Researcher: The target is a phage holin from Bacillota: MFQYIAAHWIEWLFAAISGALFAAYRGLSKRLKTEVVKSQAINAAVLALLHDRLYQACQFYISRGYCTVGDRDNLEYMFKPYKALGGNGTGEELYNRCLALEYGPAERED

The starting design is a 77-residue minibinder: DLRIIIIIQEMLRQIEELFQQQIEAYRLIRQLQGSDRGGPRQIELEERIERLQRQQSRRQRIILRDRGRVQELLRAR

The predicted pose of the binder on its target:
Amino acid sequence: MFQYIAAHWIEWLFAAISGALFAAYRGLSKRLKTEVVKSQAINAAVLALLHDRLYQACQFYISRGYCTVGDRDNLEYMFKPYKALGGNGTGEELYNRCLALEYGPAERED
Amino acid sequence: DLRIIIIIQEMLRQIEELFQQQIEAYRLIRQLQGSDRGGPRQIELEERIERLQRQQSRRQRIILRDRGRVQELLRAR
């Protein structure tokens, strides 16, 4: 049941994010000639990518069943800029869910 | 002016490439969710996803660096 709901959420998020990213990309392309692209369009595209990355990583870690120390570092690399760009609570909830996963094997390799 | 445009073009290229990688990652995660646990296919899928995630993180770092540079150039104006 949980996996079926997760699969439907992936499709819904993918479609919504893809549409938003495509629209933002086209808006940016049209505005490249005007001197400076509005930071709102750039921020929107980057924010959508970061939100999708958080969701993707969470789904992968849940499917695998654990997080490593490196995976937690990766989540932080995604979340810090997400928050700085004005990301809302939905991305923060995803981040916190991933942090609540069971610890996996510690990586000692260089 | 020209520096900002060049940086934005590089960001757009990296965004497009990262988007394509995210599509592939979702496809692999779906296959992982449908595969038998502990099987050799699950191990292969996990390895492919992890490699793809490292590539995604590399592109994300470039995108965020370029965004910061654009903001600094805009602030200097």
């Amino acid at each position: 049941m949980f996996q079926y709901i997760a699969a439907h959420w992936i499709e819904w998020l993918f479609a919504a994010i893809s549409g938003a990213l495509f629209a933002a990309y086209r808006g940016l392309s049209k505005r490249l000639k005007t001197e400076v692209v509005k930071s709102q369009a750039i921020n929107a595209a980057v924010l959508a990518l970061l939100h999708d990355r958080l969701y993707q990583a969470c789904q992968f870690y849940i499917s695998r069943g654990y997080c490593t120390v490196g995976d937690r570092d990766n989540l932080e690399y995604m979340f810090k800029p997400y928050k700085a760009l004005g990301g809302n609570g939905t991305g923060e909830e995803l981040y916190n869910r991933c942090l609540a996963l069971e610890y996996g094997p510690a990586e000692r390799e260089d | 002016d020209l520096r900002i445009i060049i940086i934005i073009q590089e960001m757009l290229r990296q965004i497009e490439e990262l988007f394509q990688q995210q599509i592939e990652a979702y496809r692999l995660i779906r296959q992982l969710q449908g595969s038998d646990r502990g099987g050799p296919r699950q191990i292969e899928l996990e390895e492919r996803i992890e490699r793809l995630q490292r590539q995604q993180s590399r592109r994300q770092r470039i995108i965020l660096r370029d965004r910061g540079r654009v903001q600094e150039l805009l602030r200097a104006r």

Where do they meet?

Modeller: Two binder helices lie against a mostly helical site. The first runs along target I42, L49, D52 and Q56, the second along target R53, Y77 and P81, and both touch target F60. All structures and binding effects here are computed predictions, with no experimental measurements behind them. Each round alters the parent, the best design so far.

Researcher: What do D1K and I4S do?

Modeller: Computed binding goes down sharply, so the start remains the parent. Neither residue, at the binder's N-terminal end, has a steady target contact, yet the variant cannot be placed reliably. The contacts don't explain this.

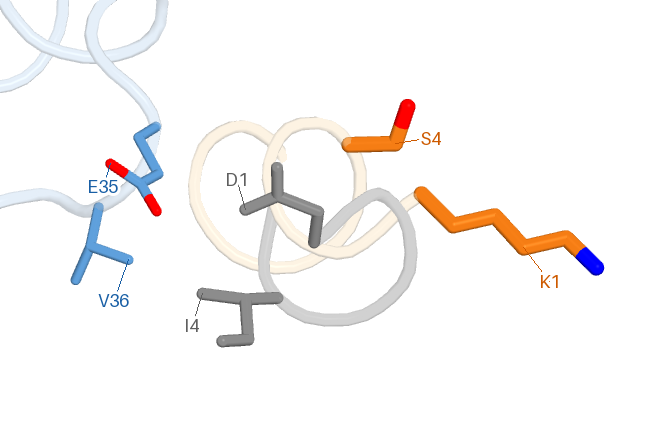
D1K and I4S overlaid on the parent's pose, with old side chains gray, new ones orange, and target E35 and V36 blue. Only one of the repeated predictions is pictured each time, with dashes for its possible hydrogen bonds; the text counts only contacts that most of the models share.

Researcher: And I29L with Q60T?

Modeller: Predicted affinity rises, and both swaps are kept. In helix 1, leucine retains target Q59 and F60 but leaves target Q56. In helix 2, the shorter threonine gives up hydrogen bonds to target R53 and the Y77 backbone, and only grazes the surface. Meanwhile, binder R61 and L64 gain packing on target Y77, and L64 also reaches target L50. A smaller residue may let its neighbours settle closer, though neither swap is tested alone.

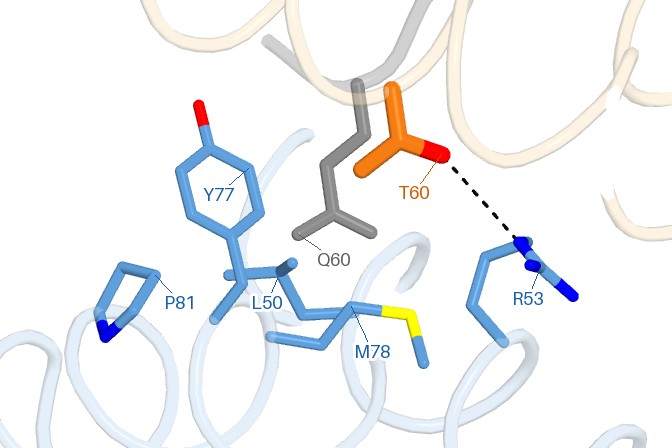
Q60T among target L50, R53, Y77, M78 and P81.

Researcher: What about F19L and L64Y?

Modeller: Predicted affinity falls steeply, and the parent stays. Binder F19 in helix 1 has no steady contact in this parent, while L64 in helix 2 nestles against target L50, Y77 and P81. Tyrosine may be too bulky there, but the variant has no dependable pose to support that inference.

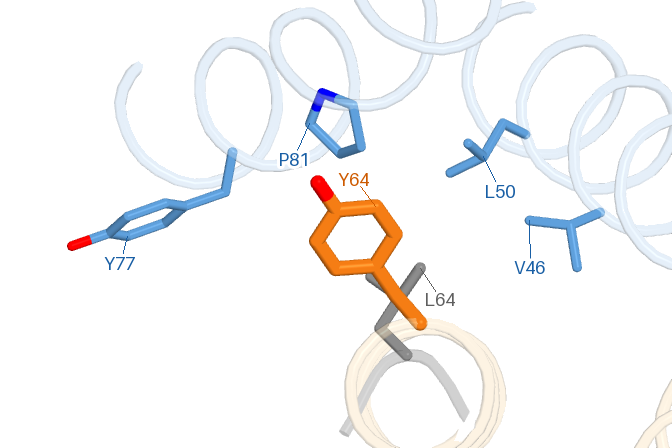
L64Y beside target V46, L50, Y77 and P81.

Researcher: How do I8L and R67Q fare?

Modeller: They send computed binding down and are dropped. Leucine in helix 1 touches target I42, as isoleucine does. Glutamine in helix 2 preserves the hydrogen bond to target N43 and the packing on V46, but misses target L85. Arginine's longer reach may matter, although binder Y26 also loses contact with target Y55.

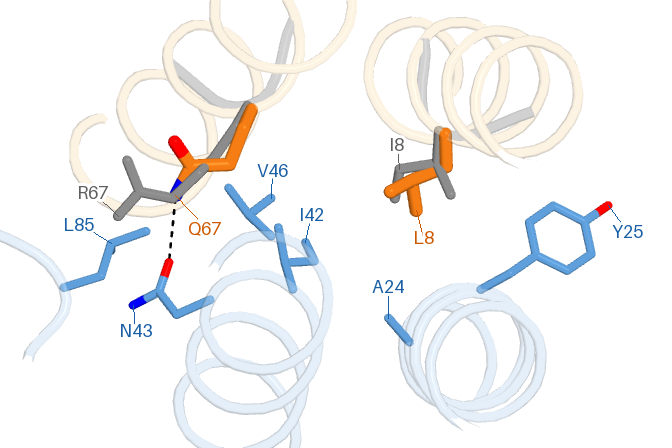
R67Q and I8L near target A24, Y25, I42, N43, V46 and L85, with the parent overlaid on the new pose.

Researcher: What happens with Y26Q and R61K?

Modeller: Predicted affinity falls, so neither stays. In helix 1, binder Y26 hydrogen-bonds to target D52 and lies against target Y55 and Q56, whereas glutamine holds no lasting contact. Lysine in helix 2 still rests on target Y77. That suggests the tyrosine is the costlier loss in this parent.

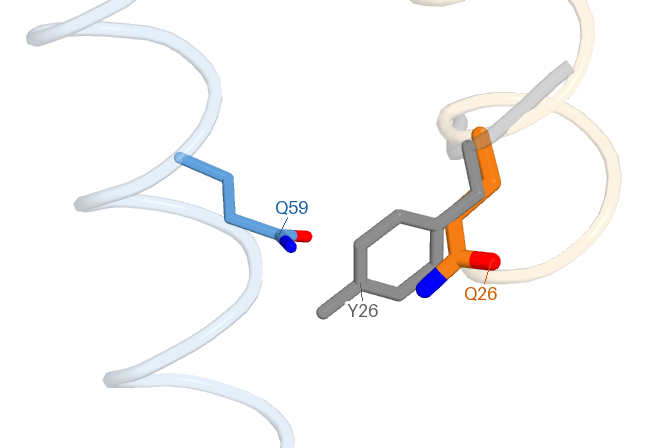
Y26Q near target Q59, with the parent overlaid on the new pose.

Researcher: And Q22S with S57F?

Modeller: Computed binding goes up, making this the new parent. Serine in helix 1 keeps the hydrogen bond to target D52 and adds one to target Q56. In helix 2, phenylalanine trades hydrogen bonds to target R53 and N74 for packing on N74 and Y77, while binder T60 settles against target M78. The added polar bond, the ring's larger contact surface, or both could be responsible.

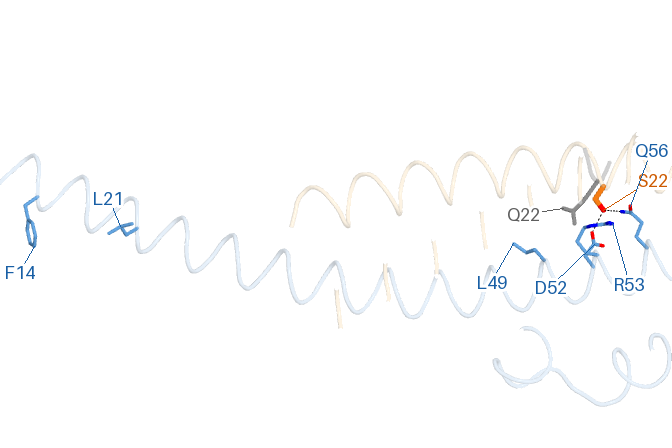
Q22S with target F14, L21, L49, D52, R53 and Q56.

Researcher: What comes of I49V and I63A?

Modeller: A large fall in predicted affinity, so both are discarded. Each shortens a helix 2 side chain. Valine still touches target F60, but alanine loses target L49, and binder S22 loses its bond to target Q56. Reduced hydrophobic cover over target L49 is a plausible cause.

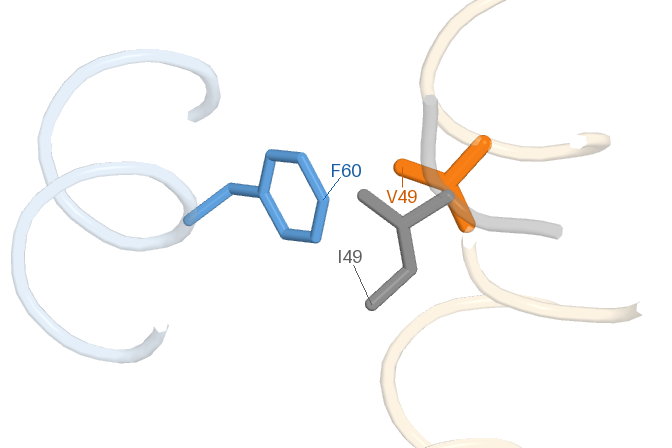
I49V against target F60.

Researcher: How about D1S and Y26F?

Modeller: Computed binding goes far down, and the parent stands. The binder's first residue loses a backbone hydrogen bond that this parent makes to target E35. Phenylalanine, lacking the hydroxyl that bonds to target D52, leaves target D52, Y55 and Q56 for F14. The hydroxyl may help position the ring, but the swaps' effects are not separated.

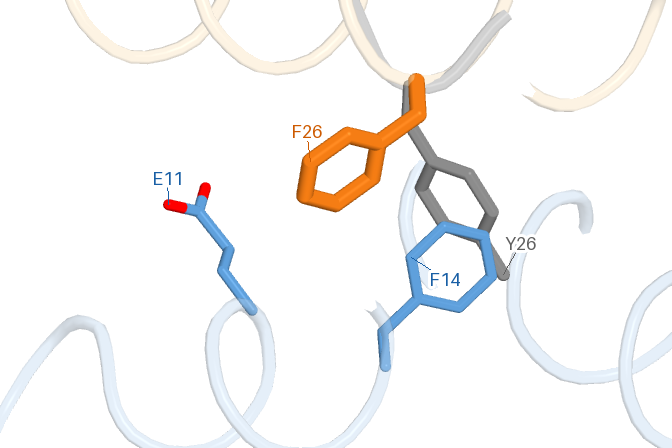
Y26F near target E11 and F14, with the parent overlaid on the new pose.

Researcher: What do M11T and I15M give?

Modeller: Predicted affinity falls sharply, and the pair is rejected. In the parent, these helix 1 residues touch target I42 and L49, respectively. The variant has no trustworthy placement, so disturbed hydrophobic packing is only a guess.

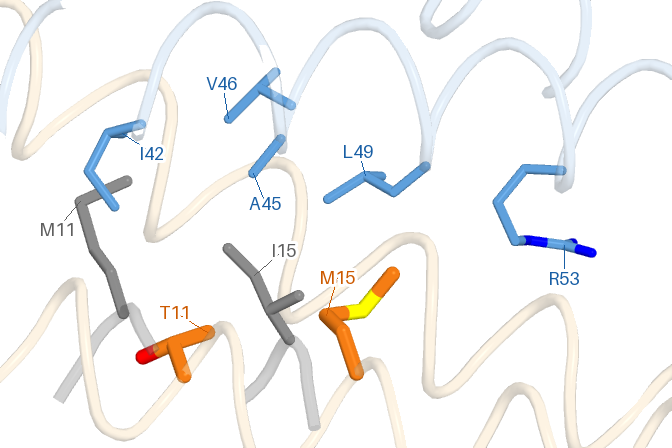
I15M and M11T overlaid on the parent's pose, near target I42, A45, V46, L49 and R53.

Researcher: And I8E with I15M?

Modeller: Predicted affinity rises, and both enter the parent. Glutamate in helix 1 keeps target I42 and forms a salt bridge with target K38. Where binder I15 touches only target L49, the longer, flexible methionine spans target L21, A45, V46 and L49. Binder F19 and I23 also gain target F14. Methionine is evidently tolerated, which casts suspicion on M11T in the previous round without proving it.

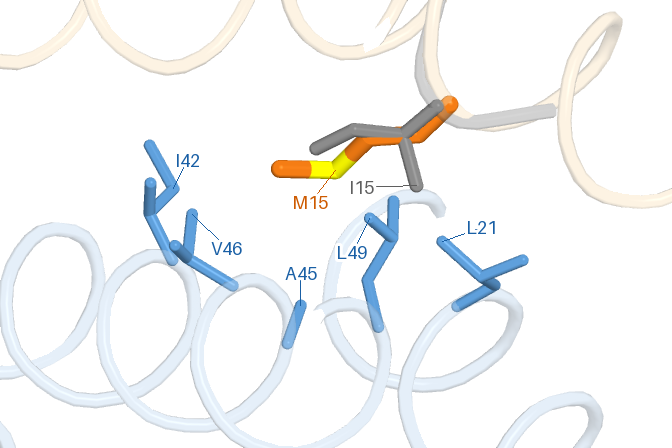
I15M among target L21, I42, A45, V46 and L49, with the parent overlaid on the new pose.

Researcher: What about E46H and L74R?

Modeller: Computed binding holds about level, so the parent is retained. Both sit in helix 2, where histidine keeps the contact with target F60 and arginine adds a salt bridge to target E35. Helix 1 loses some packing on target F14, L21 and L28, possibly offsetting that bridge.

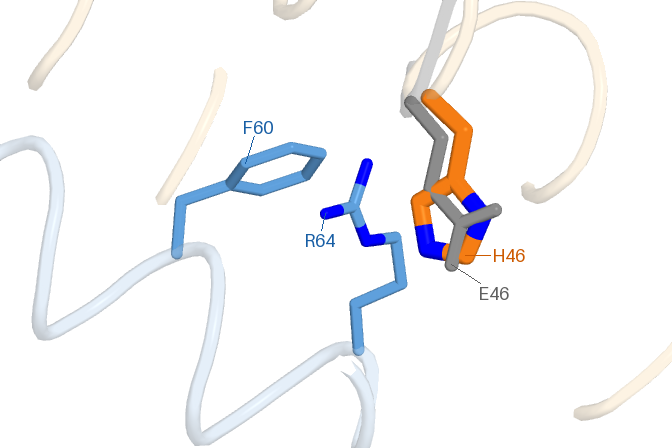
E46H beside target F60 and R64.

Researcher: How do the binder swaps Q56K and R61V turn out?

Modeller: Predicted affinity falls a long way, and neither is adopted. In helix 2, binder Q56 lies on target R53 and hydrogen-bonds to target Q56, while binder R61 touches target Y77. Lysine might repel target R53, and valine might be too short, but the variant's pose is too uncertain to tell.

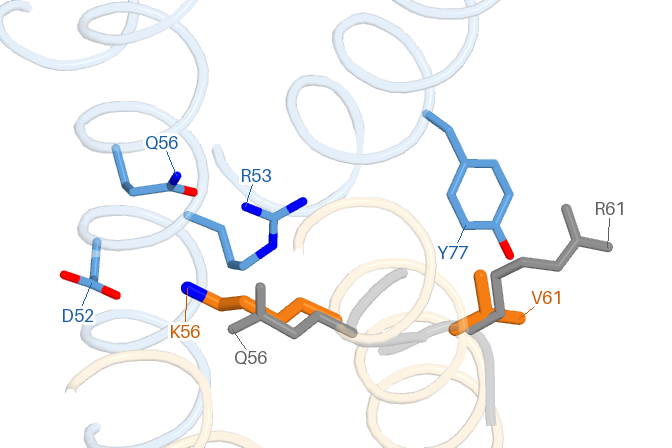
Q56K and R61V with target D52, R53, Q56 and Y77.

Researcher: And F57W with L64A?

Modeller: Computed binding goes down, leaving the parent in place. Tryptophan spreads over target R53, A57, N74, L75 and M78 and hydrogen-bonds to target Y61, though it leaves Y77. Alanine loses target L50 and only brushes Y77 and P81. Losing the leucine may outweigh anything the larger ring adds.

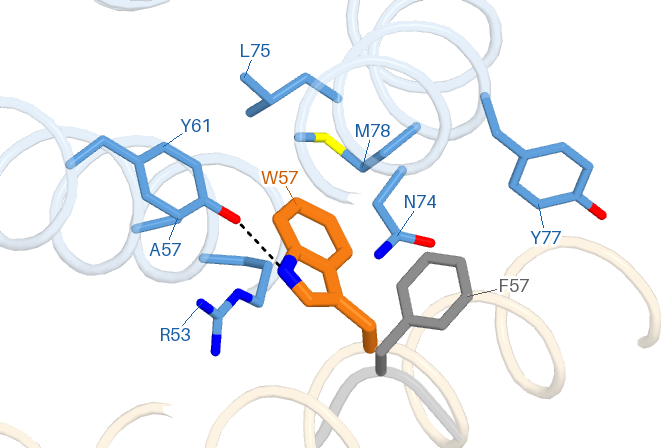
F57W among target R53, A57, Y61, N74, L75, Y77 and M78.

Researcher: What follows from F19A and Y26Q?

Modeller: Predicted affinity is essentially unchanged, and the parent stays. Alanine loses target F14 and I17. Glutamine loses the bond to target D52 and merely skims target I10, Q56 and Q59. New hydrogen bonds, from binder S22 to target Q56 through backbone and from binder Q56 to target R53, might compensate. Still, the contacts don't really explain why removing two rings costs so little.

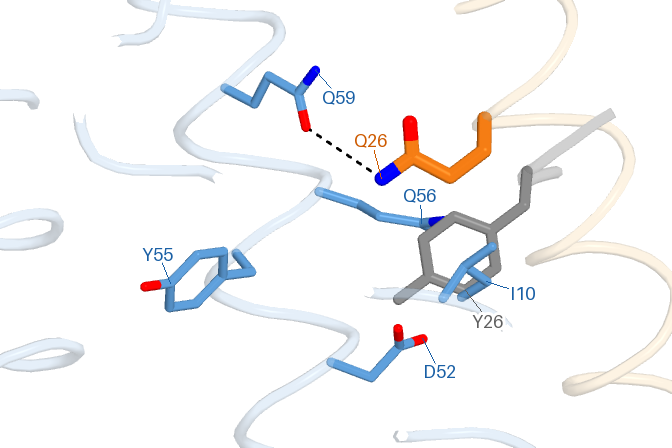
Y26Q with target I10, D52, Y55, Q56 and Q59.

Researcher: How about Q33H and L64D?

Modeller: Computed binding goes down heavily, so both are dropped. Binder position 33 in helix 1 hardly meets the target either way. Aspartate keeps target P81 but loses L50 and Y77, and binder R67 loses its bond to target N43. A short, charged side chain probably suits this hydrophobic patch poorly.

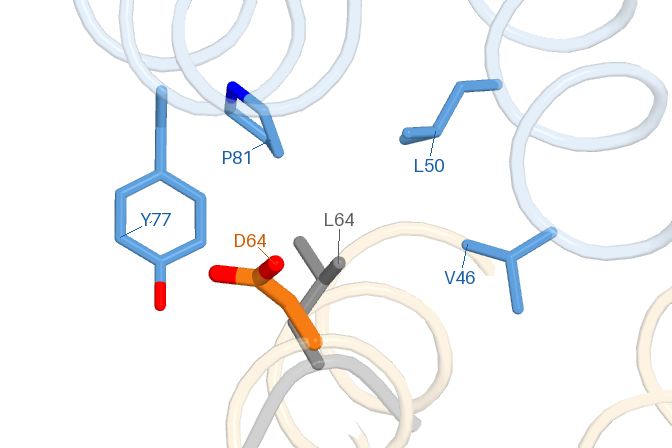
L64D beside target V46, L50, Y77 and P81.

Researcher: What do Y26L and R30N do?

Modeller: Predicted affinity falls, and neither carries forward. Leucine retains target Q56 but loses I10, Y55 and the bond to D52. Further along helix 1, asparagine gives up only a glancing contact with target Q3. Binder M15 and F19 also lose some packing, so the cost may be spread along the helix.

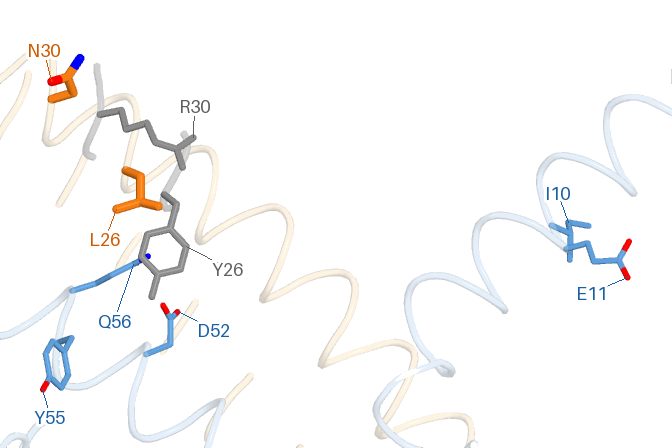
Y26L and R30N near target I10, E11, D52, Y55 and Q56.

Researcher: And D1S with Q56E on the binder?

Modeller: There is little change in computed binding, so the parent remains. Serine just brushes target E35. Glutamate keeps the hydrogen bond to target Q56 and forms a salt bridge with target R53, but binder E8 loses its bridge to target K38. One charge pair may simply offset the other.

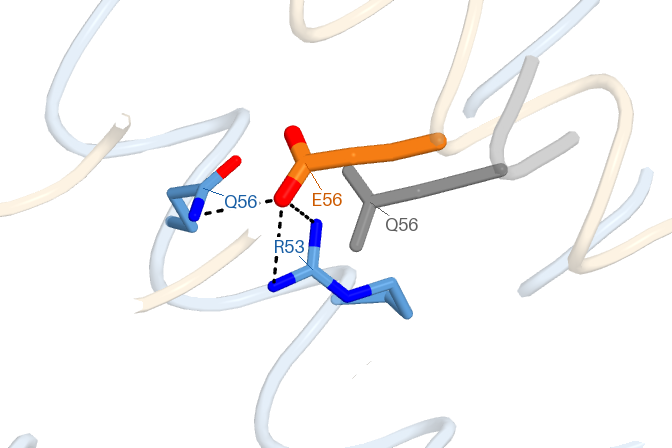
Binder Q56E facing target R53 and Q56.

Researcher: What happens with I23M and A25P?

Modeller: Computed binding goes down, and the swaps are set aside. Methionine loses the isoleucine's contact with target F14. Proline still touches target Q56, but it lacks a backbone amide hydrogen and may distort helix 1. That would fit binder S22 losing its bond to target D52.

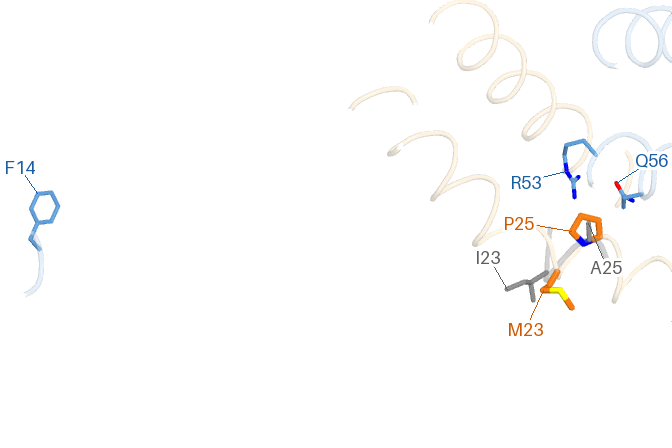
A25P and I23M with target F14, R53 and Q56.

Researcher: Which design is best overall?

Modeller: The one carrying I8E, I15M, Q22S, I29L, S57F and Q60T. Its predicted affinity is far above the start's, and its interface is modelled with confidence.

Its sequence is: DLRIIIIEQEMLRQMEELFQQSIEAYRLLRQLQGSDRGGPRQIELEERIERLQRQQFRRTRIILRDRGRVQELLRAR

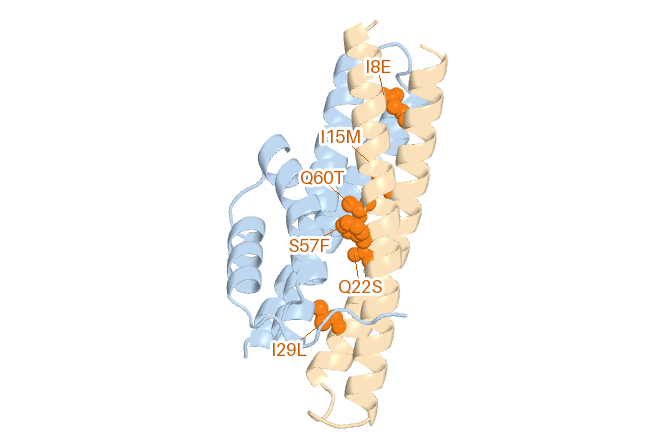
The final complex, with the target pale blue, the binder pale orange and side chains that differ from the start as orange spheres.

Researcher: So what does this target want from a binder?

Modeller: The predictions favor hydrophobic packing along both helices around a polar centre, although paired swaps leave individual credit uncertain. On binder helix 1, they favor glutamate at 8 near target K38, a long nonpolar side chain at 15 between target L21 and L49, and a small hydrogen-bonding one at 22 for target D52 and Q56. Binder L29, L32 and I49 help cover target F60. No tested replacement improves on tyrosine at binder 26, though glutamine is tolerated alongside F19A.

On binder helix 2, they favor phenylalanine at 57 and a compact threonine at 60 near target M78, leucine at 64 against target L50, Y77 and P81, and arginine at 67 reaching target N43 and L85.

They disfavor variants that make binder 64 tiny, charged or bulky, trim binder I63, put lysine beside target R53, or place proline within helix 1. An extra salt bridge or a larger ring need not raise predicted affinity when contacts are lost elsewhere.